The target is a PepSY domain-containing protein from Pseudomonadota.

Target sequence: MNIEAIKAAVDAGQTVHWVNTGYIVHKDSLGQYLITYRHGGSTIGLTDQSGTRLNGDEAEFYVVGANNDQS

Starting nanobody, numbered sequentially along the chain: EVQLVESGGGLVQPGGSLRLSCAASGSISSNVNKAWYRQAPGKGRELVAGIDSNGGTEYADSVKGRFTISRDNAKNTLYLQMNSLRPEDTAVYYCAFLDMNPEGNRLSAYWGQGTLVTVSS

Here is the predicted structure of the unmutated complex.
């Protein structure tokens, strides 16, 4: 997923992960997109300061429930 | 680049024990979350146990009290002691070194190839 797709999914209330379900992309009360490790609480920005470079590999981000289980 | 190699998997009877090892080679940062994950056929990868850079541990509810994560930082080796094994513990087990560096604003995931654990009578 690219930056725009990740942000749109989060804004729509969808859950986005990096690598596995332990890492969660979310938006804070200040409107910043962040990635948090759910068990350790460590947090990093989704992008660099300019907003143009994703801080992880695009291929490693995914949306939960996008695969096949929609009813 | 970091390379991870798991070992210690195999076939074991219910109620048995196994100890998994994960040897890391290459250069790693001091701020790395280390974890064991597992994936059963047709299922997603799930966290089994984690140990943070400060030595804090966490466990999935399904393994709590049965599995113990530990590490040897001098050898860059991660361990998982698995006791009282059940058929539902059958999966490929992966070690992961997950570098979440706030200073560098970087996410780097290093995964092993996996070791199969089969719990069957």
């Amino acid at each position: 997923m690219n930056i725009e797709a990740i942000k749109a999914a989060v804004d729509a209330g969808q859950t986005v992960h990096w690598v596995n379900t332990g890492y969660i992309v979310h938006k804070d009360s200040l409107g910043q997109y962040l990635i948090t490790y759910r068990h350790g609480g460590s947090t990093i920005g989704l992008t660099d300061q300019s907003g143009t470079r994703l801080n992880g590999d695009e291929a490693e981000f995914y949306v939960v429930g996008a695969n096949n289980d929609q009813s | 680049e970091v390379q991870l190699v798991e070992s210690g998997g195999g076939l074991v009877q219910p109620g048995g024990s196994l100890r998994l090892s994960c040897a890391a080679s290459g250069s790693i940062s001091s701020n790395v979350n280390k974890a064991w994950y597992r994936q059963a056929p047709g299922k997603g990868r799930e966290l089994v146990a984690g140990i943070d850079s400060n030595g804090g541990t966490e466990y999935a509810d399904s393994v709590k009290g049965r599995f113990t994560i530990s590490r040897d930082n001098a050898k860059n080796t991660l361990y998982l002691q698995m006791n009282s094994l059940r058929p539902e513990d059958t999966a490929v087990y992966y070690c992961a070194f997950l570098d979440m560096n706030p200073e560098g604003n970087r996410l780097s995931a290093y995964w092993g190839q996996g070791t199969l654990v089969t719990v069957s009578s």

Every structure and effect here is computed, and none has been confirmed by experiment.

## Mutant 1

Is the nanobody with R106->Y predicted to bind more strongly or more weakly than the baseline, the best design so far?

Prediction: More weakly, so the baseline stays. R106, in CDR3, only grazes target I44 and N55. The tyrosine mutant cannot be placed reliably, so contacts offer no explanation.

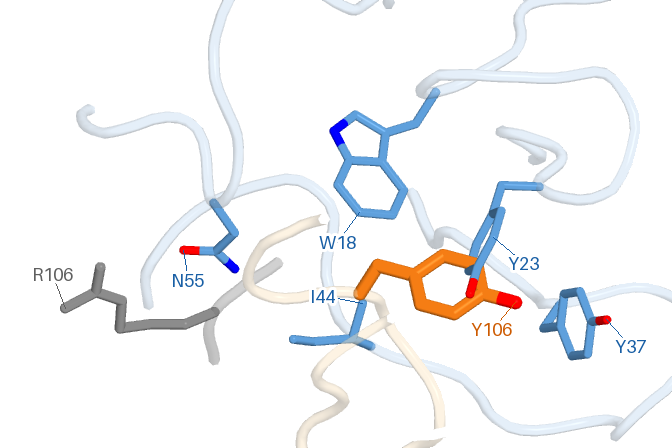
R106->Y overlaid on the baseline pose near target I44 and N55, with the old side chain gray, the new one orange and target residues blue. Here and below, any dashes link polar atoms that lie close in one sampled model; the description keeps to bonds found in a majority of the models.

## Mutant 2

How does N33->L + R106->N + A109->Y affect predicted affinity?

Prediction: It drops sharply, and the pose becomes uncertain. In the baseline, CDR1's N33 rests against target Y37, and CDR3's A109 against target W18. Tyrosine may overfill alanine's space, but any of the three mutations could be responsible.

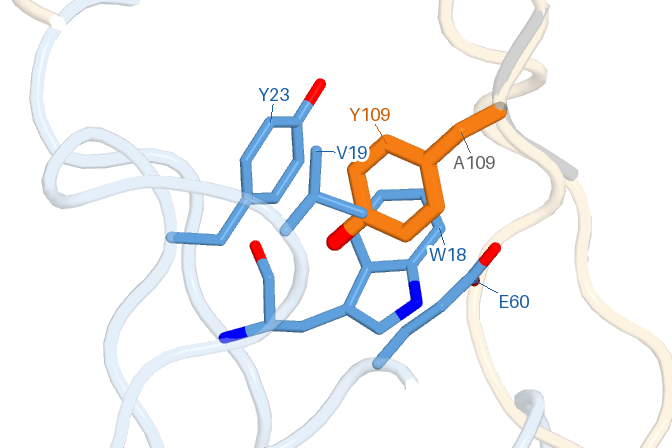
A109->Y overlaid on the baseline pose near target W18 and V19.

## Mutant 3

Would P102->I disrupt predicted binding?

Prediction: No, it enhances binding and becomes the baseline. Proline brushes target T43 and I44, and isoleucine adds only a light touch on S42. Elsewhere, binder E58 gains a salt bridge to target R38, while binder N105 loses its backbone hydrogen bond to target N55. Removing proline's rigid ring may let CDR3 settle differently.

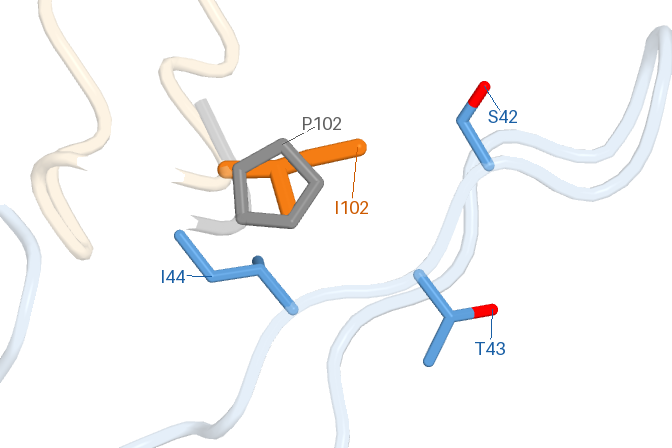
P102->I beside target S42, T43 and I44.

## Mutant 4

Suppose L98->F were present. Would we expect a poorer binder?

Prediction: No, a better one, and we keep it. Both side chains at this CDR3 position meet target W18, V19 and Y23, but a flat ring probably covers this largely aromatic patch more fully. Binder L107 also gains contact with target N55.

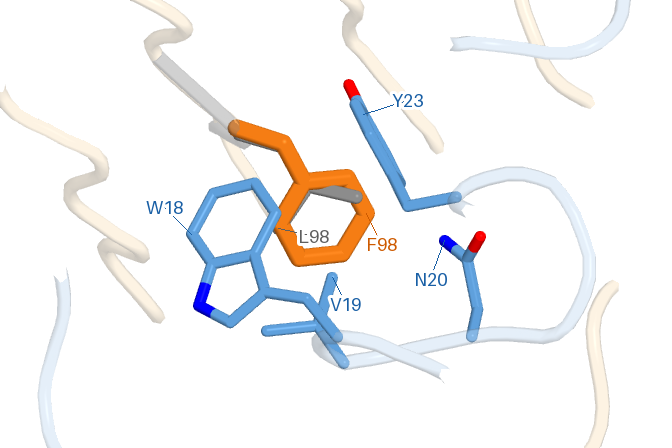
L98->F against target W18, V19 and Y23.

## Mutant 5

Is L107->F predicted to improve on the baseline?

Prediction: No, it is a step backward. Phenylalanine keeps this CDR3 residue's contacts with target W18, I35 and N55, including the backbone hydrogen bond. It loses I44 and reaches L46, L54, G56 and F61. Despite that wider reach, leucine's shape may fit better.

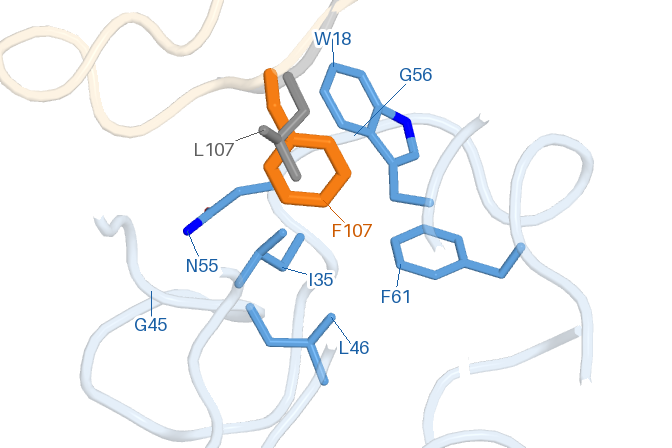
L107->F among target W18, I35, L46, N55 and F61.

## Mutant 6

What does K34->M do to predicted recognition of the target?

Prediction: Recognition looks essentially the same. Neither residue at this CDR1 position makes lasting contact with the target, and the baseline is unchanged.

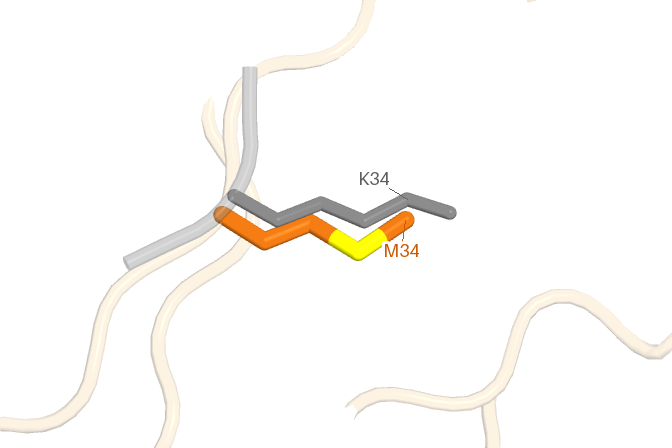
K34->M, with no target residue near enough to draw.

## Mutant 7

Is I102->L + N105->E + R106->Y expected to bind more strongly or more weakly?

Prediction: Far more weakly. Baseline N105 hydrogen-bonds to target N55, while R106 sits near the similarly charged target R53. Removing that repulsion sounds helpful, but the mutant has no dependable pose to show what happens.

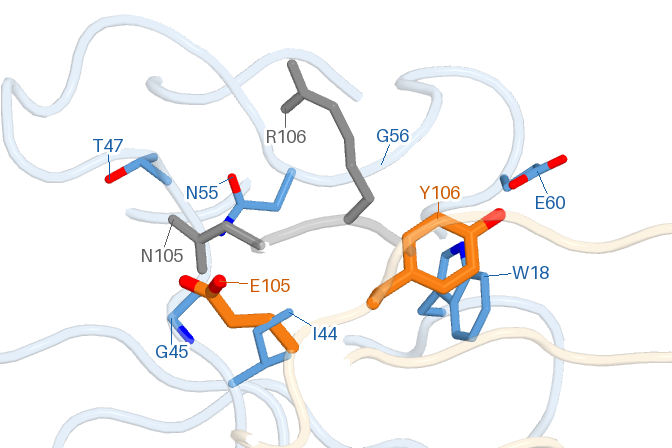
N105->E + R106->Y overlaid on the baseline pose near target I44, G45 and N55.

## Mutant 8

How does G104->I + N105->E + R106->Y affect predicted affinity?

Prediction: It increases, giving a new baseline. I104 brushes target R53, which glycine did not. E105 lies against target I44 and hydrogen-bonds to the G45 backbone, while its own backbone bonds to N55. Y106 trades charge repulsion for contact with target N55 and G56. Binder F98 also gains a backbone hydrogen bond to target Y23.

Mutant 7 shares two of these mutations, so their value seems to depend on the surrounding loop. Replacing flexible glycine may help, though that is never tested alone.

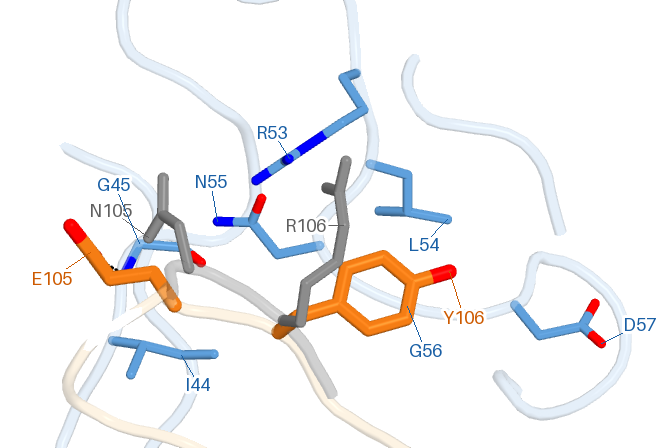
N105->E + R106->Y beside target I44, G45, N55 and G56.

## Mutant 9

Would K34->M + G56->S + I102->L disrupt predicted binding?

Prediction: No, binding improves, and all three carry forward. Binder positions 34 and 56 (CDR2) still make no lasting target contact. L102 sits firmly against target S42, which isoleucine only skimmed, although E105 loses its bond to target G45. Leucine's fit is a plausible contributor, but it is not isolated and also appears in mutant 7.

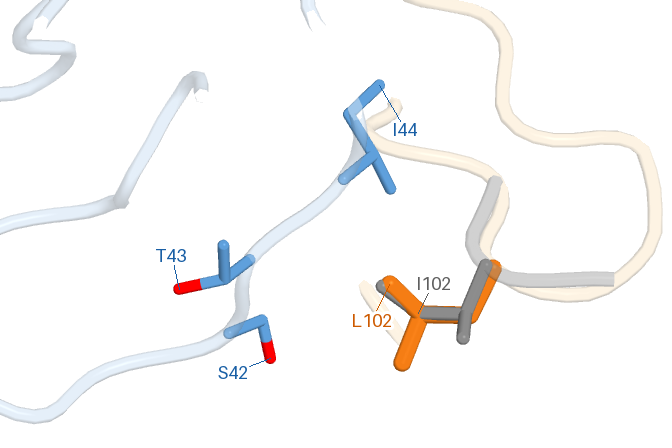
I102->L beside target S42, T43 and I44.

## Mutant 10

With E58->Y, would we expect a poorer binder?

Prediction: No, one about as good, and the baseline stays. This CDR2 mutation removes the salt bridge to target R38 and puts no contact in its place. The bridge apparently contributes little, as is common for exposed charge pairs.

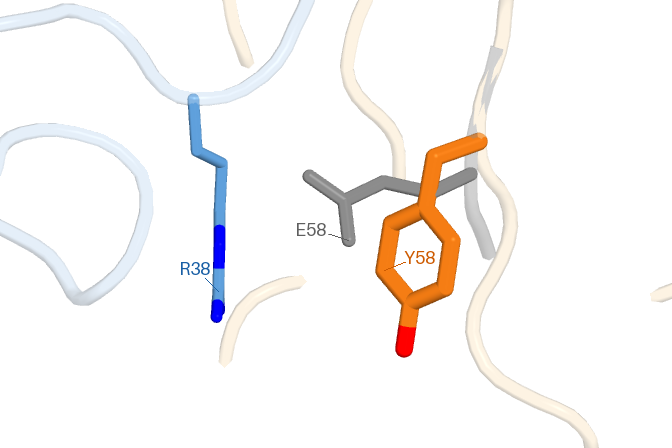
E58->Y near target R38.

## Mutant 11

Is D52->Y + Y106->F + L107->M predicted to be an improvement?

Prediction: No, it is a large step backward. In CDR2, Y52 keeps aspartate's contact with target Y37 and adds H39. F106 retains tyrosine's partners, M107 adds target Y23 and N55, and the E58 salt bridge disappears. The contacts do not explain so large a decline.

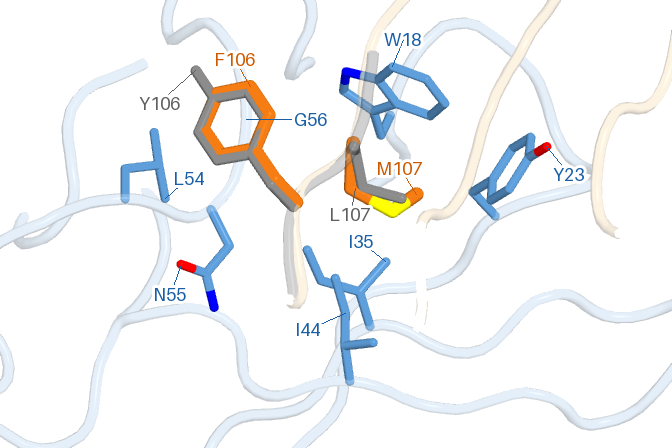
Y106->F + L107->M among target W18, Y23, I35, I44 and N55.

## Mutant 12

What does N31->G + E58->I + N101->V do to predicted recognition?

Prediction: Recognition suffers badly, with no trustworthy pose. Glycine cannot make the side-chain hydrogen bonds available to CDR1's N31, which bonds to target S42. Isoleucine cannot form a salt bridge with target R38, and N101 only skimmed target I44. Given mutant 10, the bridge alone is an unlikely explanation.

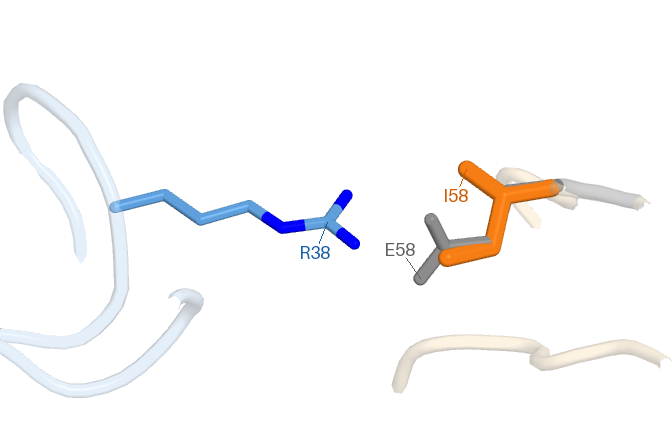
E58->I overlaid on the baseline pose near target R38.

## Mutant 13

Is N31->S expected to bind more strongly or more weakly?

Prediction: More weakly. The hydrogen bond to target S42 vanishes, probably because serine is too short. Binder E105 regains its bond to target G45, but that does not appear to compensate.

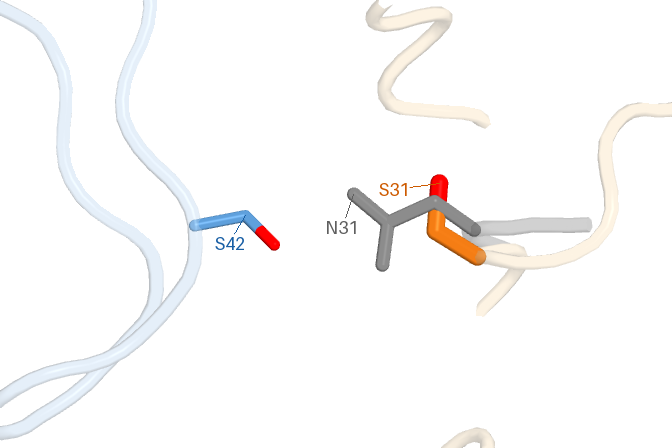
N31->S near target S42.

## Mutant 14

How does D52->Y + N101->I + Y106->R affect predicted affinity?

Prediction: It falls steeply. Y52 leaves target Y37 for G22 and H39, I101 loses touch with target I44, and R106 again brings positive charge near target R53. Binder N33 loses its hydrogen bond to target Y23 and its contact with Y37, and the E58 bridge goes too. Both mutants containing Y52 fare badly, hinting that it is too bulky.

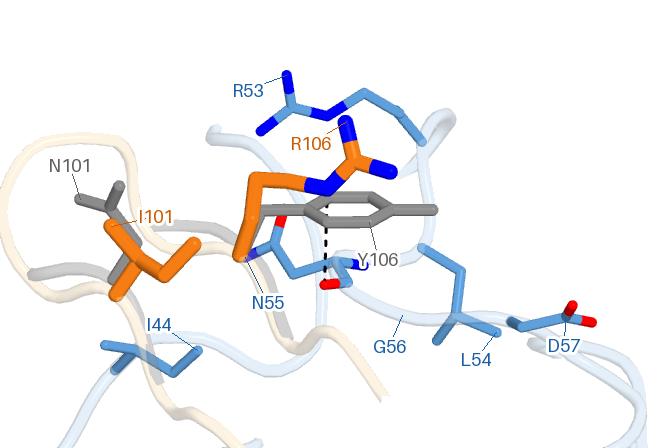
N101->I + Y106->R near target I44, R53 and N55.

## Mutant 15

Would F98->G + D99->R + M100->N disrupt predicted binding?

Prediction: Yes, severely, leaving no reliable pose. Baseline F98 covers target W18, V19 and Y23, M100 meets Y23, I35, S42 and I44, and D99 grazes W18. Glycine and polar asparagine probably strip out the hydrophobic core, though the charge reversal at 99 may also matter.

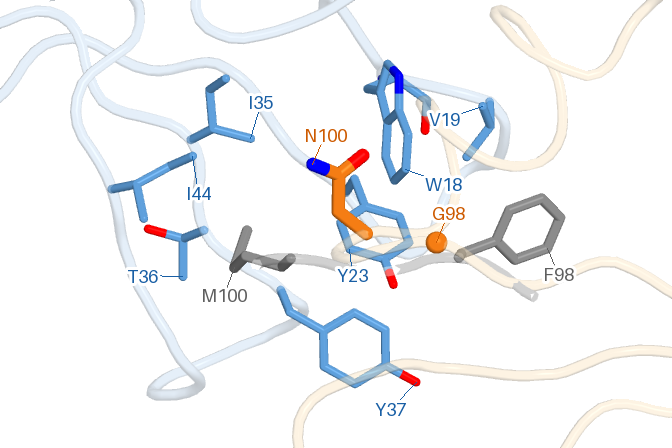
F98->G + M100->N overlaid on the baseline pose near target W18, Y23, I35 and I44.

## Mutant 16

With N33->S + L102->F + S108->G, would we expect a poorer binder?

Prediction: Yes, a much poorer one, whose placement is uncertain. Serine may fall short of N33's partners, target Y23 and Y37, and phenylalanine may crowd target S42. Glycine could loosen CDR3 where S108 brushes target W18. These effects cannot be separated.

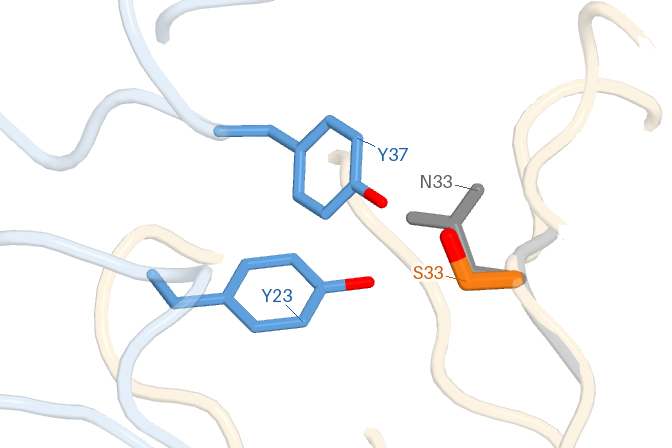
N33->S overlaid on the baseline pose near target Y23 and Y37.

## Mutant 17

Is N31->D + D52->S + D99->E predicted to improve on the baseline?

Prediction: No, it is far worse. The three positions keep their respective contacts with target S42, Y37 and W18. Binder E58 loses its salt bridge and E105 regains its bond to target G45, which hardly accounts for the decline.

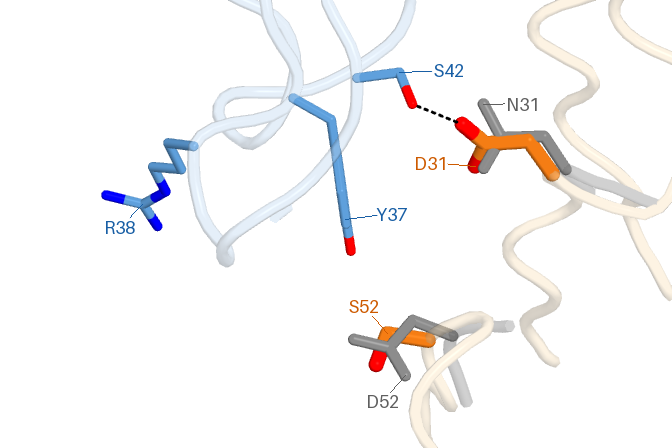
N31->D + D52->S near target Y37, R38 and S42.

## What the predictions favor

Mutant 9 is the best design, carrying K34->M + G56->S + L98->F + P102->L + G104->I + N105->E + R106->Y. Its modelled interface is confident, and it is predicted to bind far better than the starting nanobody.

Final sequence: EVQLVESGGGLVQPGGSLRLSCAASGSISSNVNMAWYRQAPGKGRELVAGIDSNGSTEYADSVKGRFTISRDNAKNTLYLQMNSLRPEDTAVYYCAFFDMNLEIEYLSAYWGQGTLVTVSS

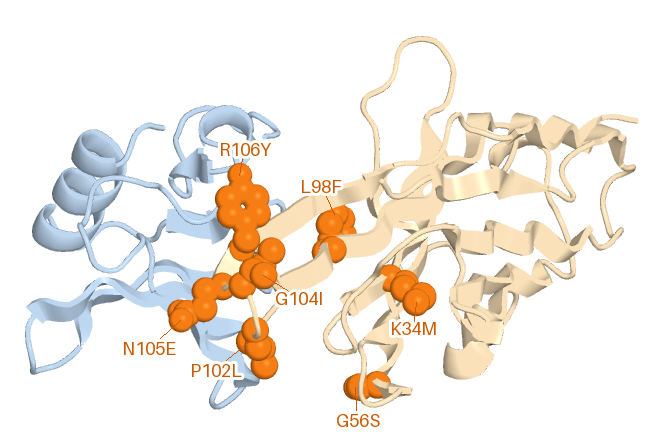
The final complex, with the target pale blue, the binder pale orange and mutated side chains as orange spheres.

The predictions favor a hydrophobic CDR3 core against target W18, V19, Y23, I35 and I44. That means an aromatic ring at binder position 98, methionine at 100 and leucine at 107, whose backbone bonds to target N55. Small A109 sits against target W18 and L102 against S42. I104, E105 and Y106 are favored as a set, along the target's I44 and its R53 to G56 loop.

At the rim, the best design keeps polar binder residues: N31 bonding to target S42, N33 to Y23, and D52 resting against Y37. The E58 salt bridge looks dispensable.

The predictions argue against shortening N31 or enlarging L107. Less certainly, since the evidence comes from combined mutations, they disfavor bulk at 52, small or polar residues at 98 and 100, and returning arginine to 106 near target R53.